Designing a minibinder against an archaeal RiboL-PSP-HEPN domain protein

The binder covers a largely helical face of a RiboL-PSP-HEPN domain-containing protein from Archaeoglobus fulgidus, where tyrosines and isoleucines lie among charged side chains. It has 93 residues and meets this face mainly through its first and third helices. All structures and binding changes here come from a computational model's assessment of predicted interfaces, not from measurement.

Target: MTRKLGELESLKRTCEKFKEEMVKITGENDIRSRCYDIFTDYLEYFESILTILQDIEKEKRRNWGGKASKQILVSLISAIEYSMRKISEMYPRSPLYYRLKMNRDCVNSKTHSLREIVYASADVGIIDRRLKHSFENLIDIRNLLMHNNAICYADGVKIIGDVRIEMKKYNSISINLKNLLGIIKTAIEIFHRWNVSLANSNSKTVFTLRRL

Starting binder: MKEIYEWYKPMFRKFIVMFKLVLDGLGDDGDGDDDDDDDFEEFLDKLKKAADKFEKDFKKFENEGDPDVFRRIFKKFIKKLKKIIKKHRKKKK

Co-folded model of the target and the binder:
Amino acid sequence: MTRKLGELESLKRTCEKFKEEMVKITGENDIRSRCYDIFTDYLEYFESILTILQDIEKEKRRNWGGKASKQILVSLISAIEYSMRKISEMYPRSPLYYRLKMNRDCVNSKTHSLREIVYASADVGIIDRRLKHSFENLIDIRNLLMHNNAICYADGVKIIGDVRIEMKKYNSISINLKNLLGIIKTAIEIFHRWNVSLANSNSKTVFTLRRL
Amino acid sequence: MKEIYEWYKPMFRKFIVMFKLVLDGLGDDGDGDDDDDDDFEEFLDKLKKAADKFEKDFKKFENEGDPDVFRRIFKKFIKKLKKIIKKHRKKKK
């Protein structure tokens, strides 16, 4: 477990650094800062589950790794989605809030999907095309995993950071431990890039767009 | 705040269900013929009891709808898991 724990410890330190960066922009008592405490709590849980997995691999061999990986990814991506939805709804002077409100006027739904938030973020320039694509691939993997069978509908490849997920039609996807950790890292990093960019855009928007 | 709780509620149910399914998988594949018979079964029992406690706490606060309560319950659960793992590893030394 030693090498795998090192990667999770690095991610916990990254979350602490990201929180400190957001505190400088938004203050300490703000969801844009506090969400990293939730991610750190999840990482501590993931560490415990992965420790159990490695102990079991020495003593027993079962399909536990697949179930644990699914729970880990779905849980993290859901926490990210929740954070992005709340952040996008709480700051009415942001260009993202305004864009989502305009889109909502054409759709009879009370909540925005993660995909809607990502598209609107790209439309207002908070994220670039590469970051948008990274979020789209993450969403696609989450949706595939939530179908219980994770059965692919087509051949293809999804790139998430340095991780390449190969999909073959009618096969379920399999995510090994190295790829799992890479996806976790990328998910937190792309969320942070979105979070920083949005927070900086809010400050700029208040002076230029909302006042006009 | 209400919308946030409604969002987390299905994920928490799914989280508990998935974790319990993971634990059930551990129990099904015991080779049962070595030194882990009693110690491993005790380890699994403690993990299952921690999951049951987490589920009980979640159901209690699910009806009350306070998101900050979930974080406290979740941290308690994580702390319990770490304690169970640490104790199990000590026995193997």

Each trial edits the parent, meaning the best binder so far.

1. V22F replaces a helix 1 valine that only grazes target Ala68. Its predicted affinity comes out far ahead of the parent's, and it becomes the new parent. Phe22 lies against target Ile49, Lys67, Ala68 and Gln71, so the ring probably fills space that valine is too short to reach.

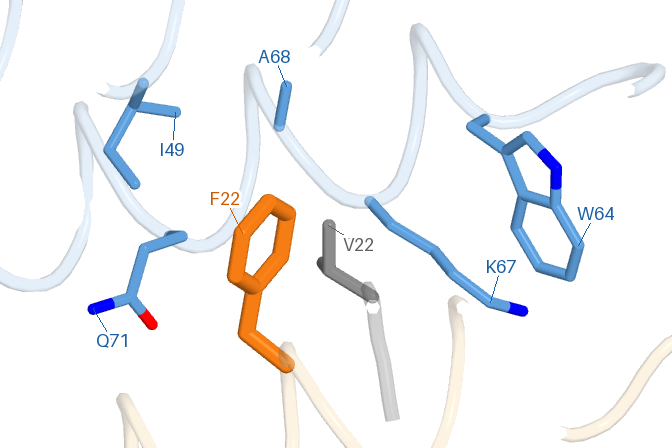
V22F near Ile49, Lys67, Ala68 and Gln71, with the old side chain gray, the new one orange and target residues blue. Here and below, any dashes link polar atoms that lie close in one sampled model; the description keeps to bonds found in a majority of the models.

2. W7Y changes a helix 1 tryptophan resting on target Ile31, Tyr82, Lys86 and Met90. The variant looks neither better nor worse than the parent in the model and is not kept. Of those partners Tyr7 retains only Lys86, though new contacts elsewhere, including binder Phe22 with target Leu53, may compensate.

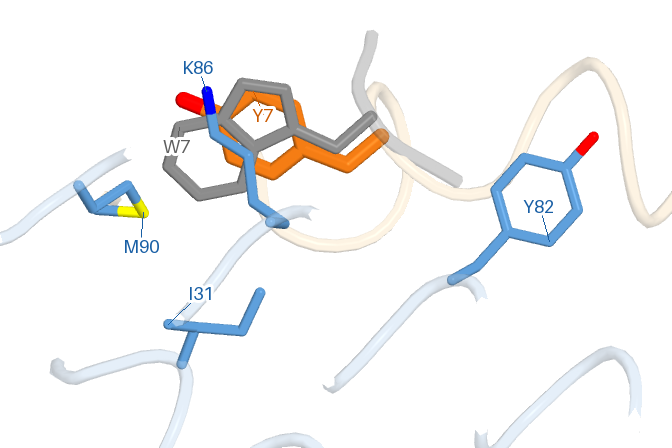
W7Y near target Ile31, Tyr82, Lys86 and Met90.

3. In I4M/Y8F/K75L, binder Ile4 starts out brushing target Ile31, Tyr8 contacts Ile38 and Tyr82 and hydrogen-bonds to Ser83, and Lys75 pairs with Asp41. Predicted binding is sharply down, so the parent stays. Met4 gains packing, but the hydrogen bond and salt bridge vanish, and binder Phe22 leaves target Lys67 and Gln71. Any of these losses could contribute.

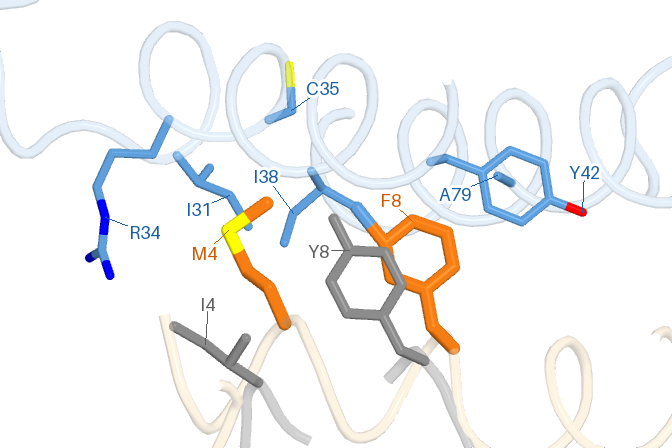
Y8F and I4M near target Ile31, Arg34, Ile38 and Ala79, with the old binder laid onto the new pose.

4. F70R alters a helix 3 residue with no stable target contact. Carrying it, the binder is predicted to be no different from the parent, which stays. Arg70 finds no partner either, which probably explains why so large a chemical change matters so little.

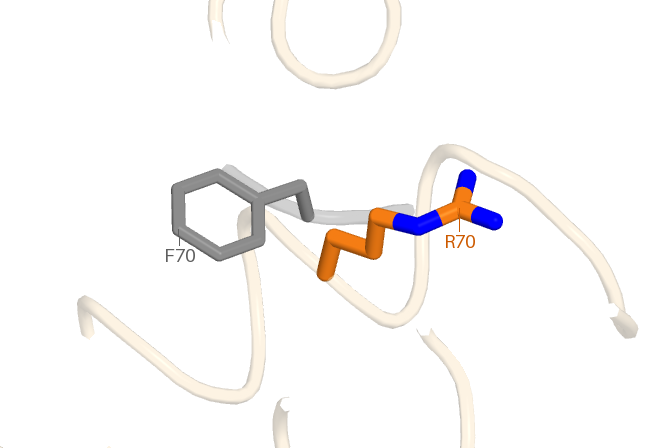
F70R, with no target residue close enough to draw.

5. E6W/L26M changes two helix 1 residues: Glu6, which has no lasting target contact, and Leu26, which sits on target Ile56 and Trp64. The variant is predicted to stick as well as the parent and is set aside. Trp6 engages nothing, while Met26 keeps Trp64. A new hydrogen bond from the backbone of binder Gly25 to target Lys67 may offset losing Ile56.

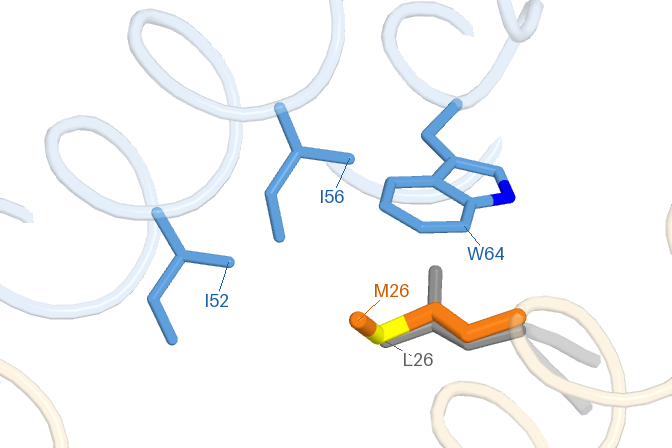
L26M near target Ile52, Ile56 and Trp64.

6. F19K/F40V replaces binder Phe19, which lies on target Tyr45 and Ile49, and helix 2 Phe40, which covers Ile56. My prediction is that it weakens binding, and the parent stands. Lys19 only skims the target and Val40 loses contact. Neither a charged chain nor a short one seems to replace a ring over these nonpolar surfaces, though their effects cannot be separated.

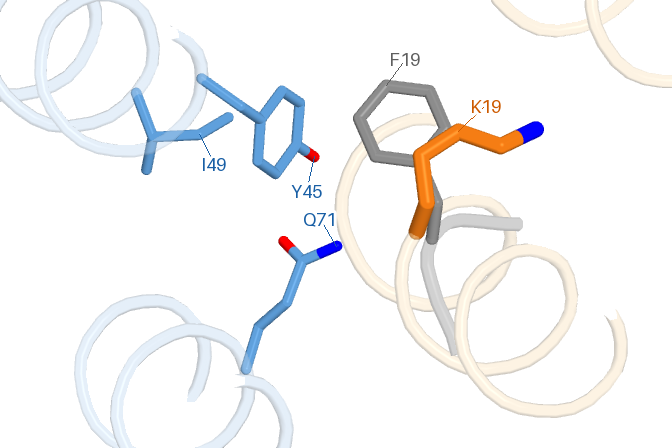
F19K near target Tyr45, Ile49 and Gln71.

7. W7Y/Y8Q/M18D edits helix 1, where Trp7 rests on target Ile31, Tyr82, Lys86 and Met90, Tyr8 touches Ile38 and Tyr82 and bonds to Ser83, and Met18 touches Val74. Its computed affinity comes out ahead, making it the parent. Tyr7 now packs broadly, takes over the Ser83 hydrogen bond and adds a backbone-mediated one with Tyr82. Gln8 keeps Ile38, and Asp18 makes little contact. Since W7Y alone is neutral, the accompanying edits appear to matter, perhaps because a slimmer residue 8 lets Tyr7 settle in.

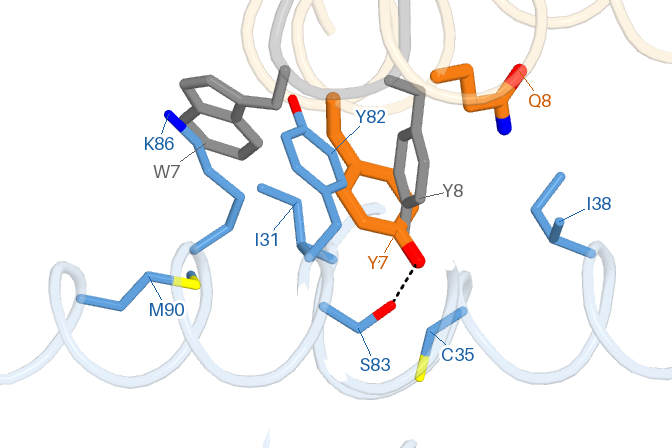
W7Y and Y8Q near target Ile31, Cys35, Ile38, Tyr82 and Ser83.

8. In M11Q/F15Y/K82I, binder Met11 starts against target Ile38, Ala79 and Tyr82, Phe15 against Tyr45, and helix 3 Lys82 in a salt bridge with Glu44. The variant looks like a much worse binder in the model and is dropped. Gln11 puts a polar amide among the same largely nonpolar neighbors, Tyr15 leaves Tyr45 and bonds to the Ile38 backbone, and Ile82 loses the bridge. Each is a plausible cost.

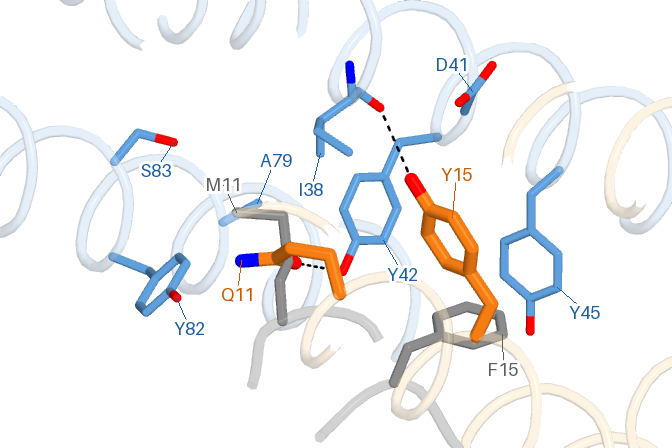
M11Q and F15Y near target Ile38, Tyr42, Tyr45, Ala79 and Tyr82.

9. L26Y/F74G/R89N changes binder Leu26, on target Trp64 and Lys67, and two helix 3 residues: Phe74, on Asp41, Tyr42 and Tyr45, and Arg89, which touches Thr51 and pairs with Asp55. The computed call is that binding is far down, so the parent remains. Tyr26 still reaches Trp64, but Gly74 and Asn89 hardly meet the target. Glycine removes a well-packed ring and may also loosen the helix.

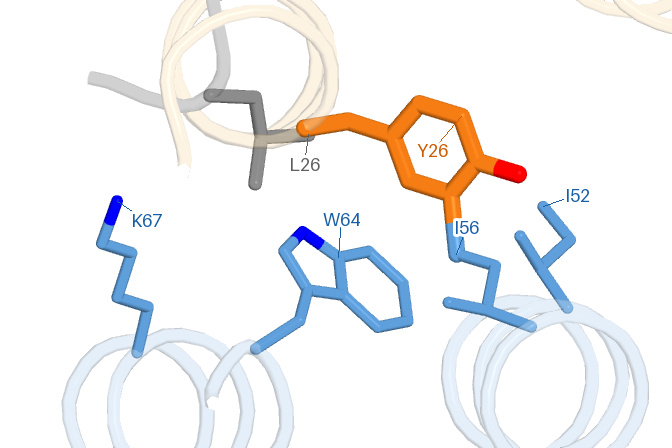
L26Y near target Ile56, Trp64 and Lys67.

10. D31Q/D36E/R89I alters two binder loop aspartates without stable target contacts, plus Arg89, the partner of target Asp55. With these edits the binder is probably no different from the parent in modelled affinity, and they are not kept. Gln31 brushes target Arg61, Glu36 stays free, and Ile89 touches Asp55 without a charge. That salt bridge seems dispensable.

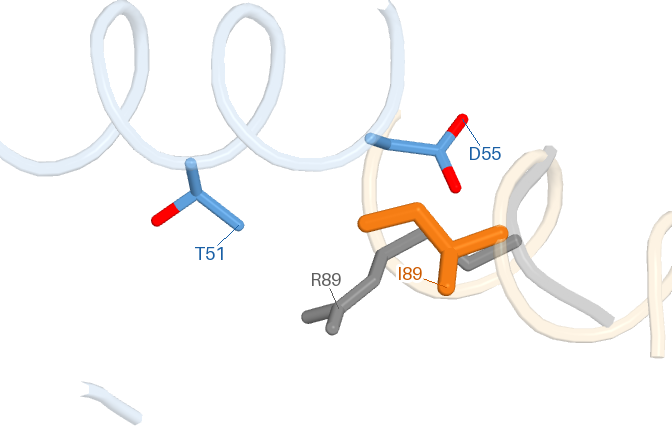
R89I near target Thr51 and Asp55.

11. F74H replaces the helix 3 ring lying on target Asp41, Tyr42 and Tyr45. The variant is predicted to stick worse than the parent and is discarded. His74 keeps only Asp41. As a lone edit, it suggests that the target's tyrosines favor the larger, less polar phenyl ring.

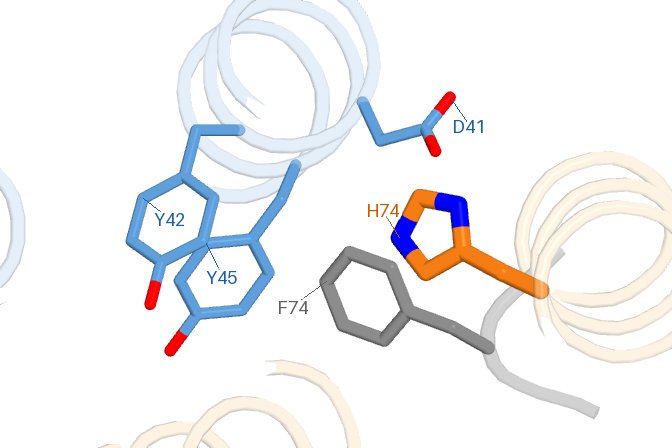
F74H near target Asp41, Tyr42 and Tyr45.

12. P10M/F12Y/L81R changes binder Pro10, Phe12 and Leu81, which touch target Tyr82, Ile38 and Tyr45, respectively. I expect from the model that it greatly weakens binding, and the parent stays. Met10 keeps Tyr82, Tyr12 hydrogen-bonds to Asp41, and Arg81 trades Tyr45 for bonds to Ser48 and the Glu44 backbone. These bonds may not repay the lost nonpolar packing and the cost of shedding water.

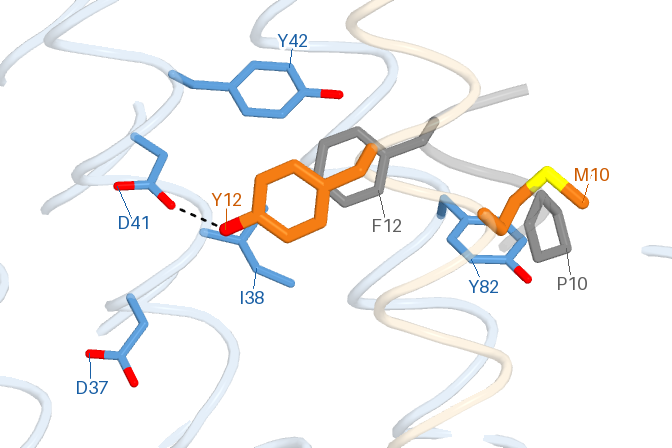
F12Y and P10M near target Ile38, Asp41 and Tyr82.

13. D18N/F74L edits binder Asp18, which grazes target Gln71, and Phe74, on Asp41, Tyr42 and Tyr45. Its predicted affinity comes out far behind, so neither edit is kept. Asn18 makes the same faint contact, while Leu74 loses Tyr42, as glycine and histidine do. Position 74 is the likelier cause, though removing the charge at 18 could contribute.

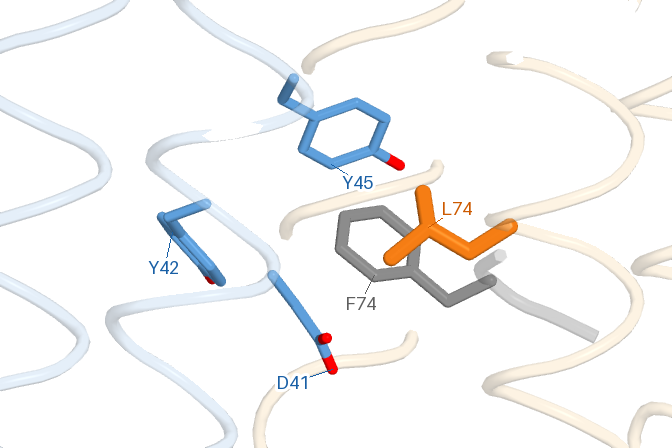
F74L near target Asp41, Tyr42 and Tyr45.

14. In G25L/F77M/I78F, binder Gly25 starts just within reach of target Lys67, Phe77 on Tyr45, and Ile78 on Glu44 and Tyr45. The model makes this look like a worse binder than the parent, which stays. Leu25 gains Lys67 as binder Phe22 and Leu26 lose it, and Phe78 finds no new partner. Met77 leaves Tyr45 and binder Phe74 leaves Tyr42, so poorer cover of these tyrosines may be responsible.

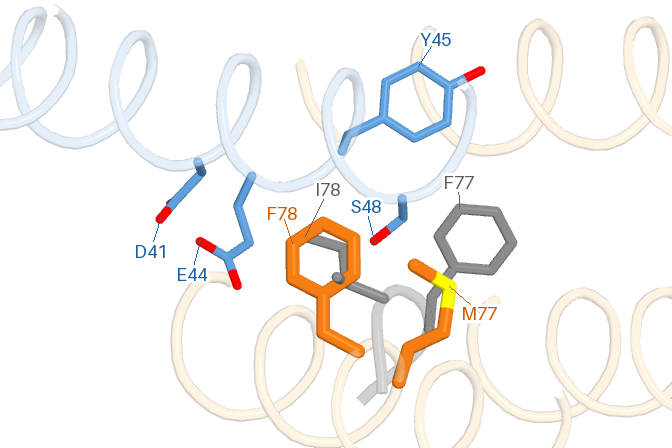
I78F and F77M near target Glu44 and Tyr45.

15. E3D/D36N/H88Y changes binder Glu3, which skims target Ile31, loop Asp36, which has no steady partner, and helix 3 His88, which skims Glu59. Predicted binding is flat, and the parent is unchanged. Asp3 and Asn36 behave as before, while Tyr88 packs against Ile52 and hydrogen-bonds to Glu59. The contacts do not clearly explain the lack of gain.

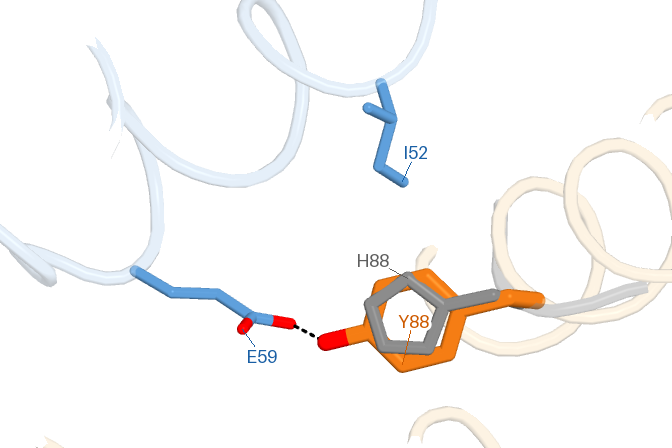
H88Y near target Ile52 and Glu59.

16. F19Y/R89Q edits binder Phe19, on target Tyr45, and Arg89, on Thr51 and Asp55. Carrying both, the binder is expected to be no stronger or weaker than the parent, which is retained. Tyr19 preserves the aromatic contact, and Gln89 replaces the salt bridge with a hydrogen bond, so both seem adequate substitutes.

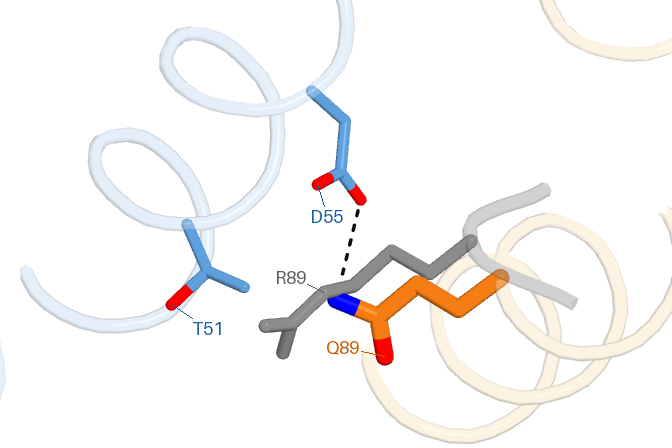
R89Q near target Thr51 and Asp55.

17. D29G/D31K/R71K changes binder Asp29, which brushes target Asn63 and Lys67, the unengaged loop Asp31, and helix 3 Arg71, which touches Ile38 and bridges Asp37 and Asp41. The variant is predicted to stick worse than the parent and is dropped. Gly29 makes a backbone hydrogen bond with Arg62, Lys31 stays free, and Lys71 holds only Asp41. Arginine's broad guanidinium may span the aspartates better, although the edit is not isolated.

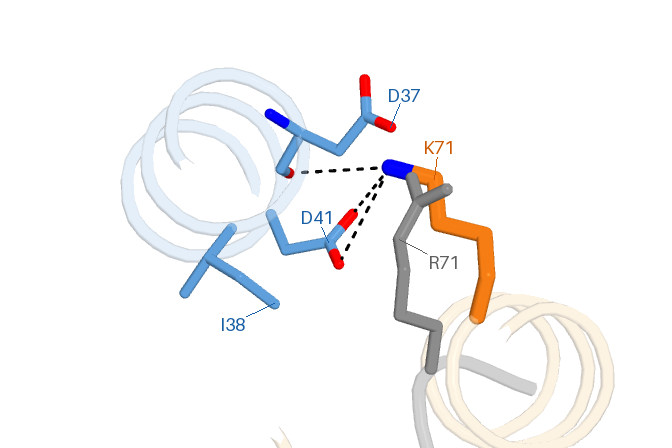
R71K near target Asp37, Ile38 and Asp41.

18. P10V/F15M replaces helix 1 Pro10, on target Tyr82, and Phe15, on Tyr45. My prediction is that it strengthens binding, and it becomes the parent. Val10 keeps Tyr82, Met15 reaches both Tyr42 and Tyr45, and binder Met11 gains Phe39 and a backbone-mediated hydrogen bond with Tyr42. Flexible methionine may fit the tyrosines better, and removing proline may regularize the helix, but neither edit can claim the credit alone.

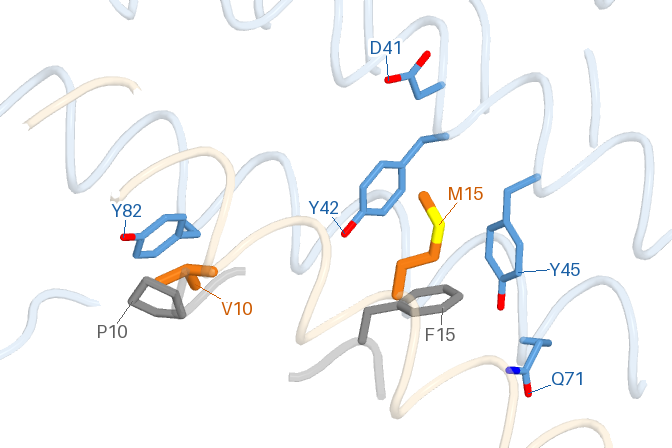
F15M and P10V near target Tyr42, Tyr45 and Tyr82.

The best design overall carries W7Y/Y8Q/P10V/F15M/M18D/V22F. It is predicted to bind far better than the starting binder, with a confidently modelled interface.

Final binder: MKEIYEYQKVMFRKMIVDFKLFLDGLGDDGDGDDDDDDDFEEFLDKLKKAADKFEKDFKKFENEGDPDVFRRIFKKFIKKLKKIIKKHRKKKK

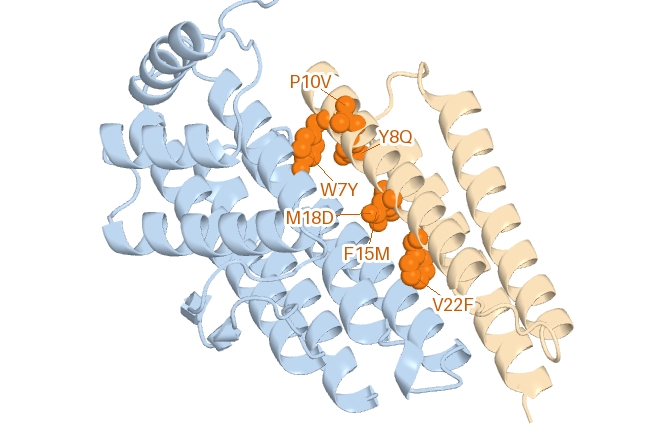
The final complex, with the target pale blue, the binder pale orange and side chains that differ from the start as orange spheres.

The predictions favor close, largely nonpolar packing from helices 1 and 3. The clearest evidence is for phenylalanine at binder position 22, by target Ile49 and Gln71, and at 74, by Tyr45. The best design also has methionines at 11 and 15 around target Tyr42, a ring at 19 on Tyr45, and Leu26 and Phe40 over Ile56, although these are only tested in combinations.

Among polar contacts, the model favors binder Tyr7 bonded to target Ser83 when accompanied by Gln8 and Asp18. It also appears to favor keeping binder Arg71 and Lys82 opposite target Asp37, Asp41 and Glu44. Positions 6, 36, 70 and 89 seem tolerant. The changes to avoid, on these predictions, are shrinking Phe74, putting polar or charged groups in place of nonpolar ones at 11, 19 or 81, and giving up packing merely to add hydrogen bonds.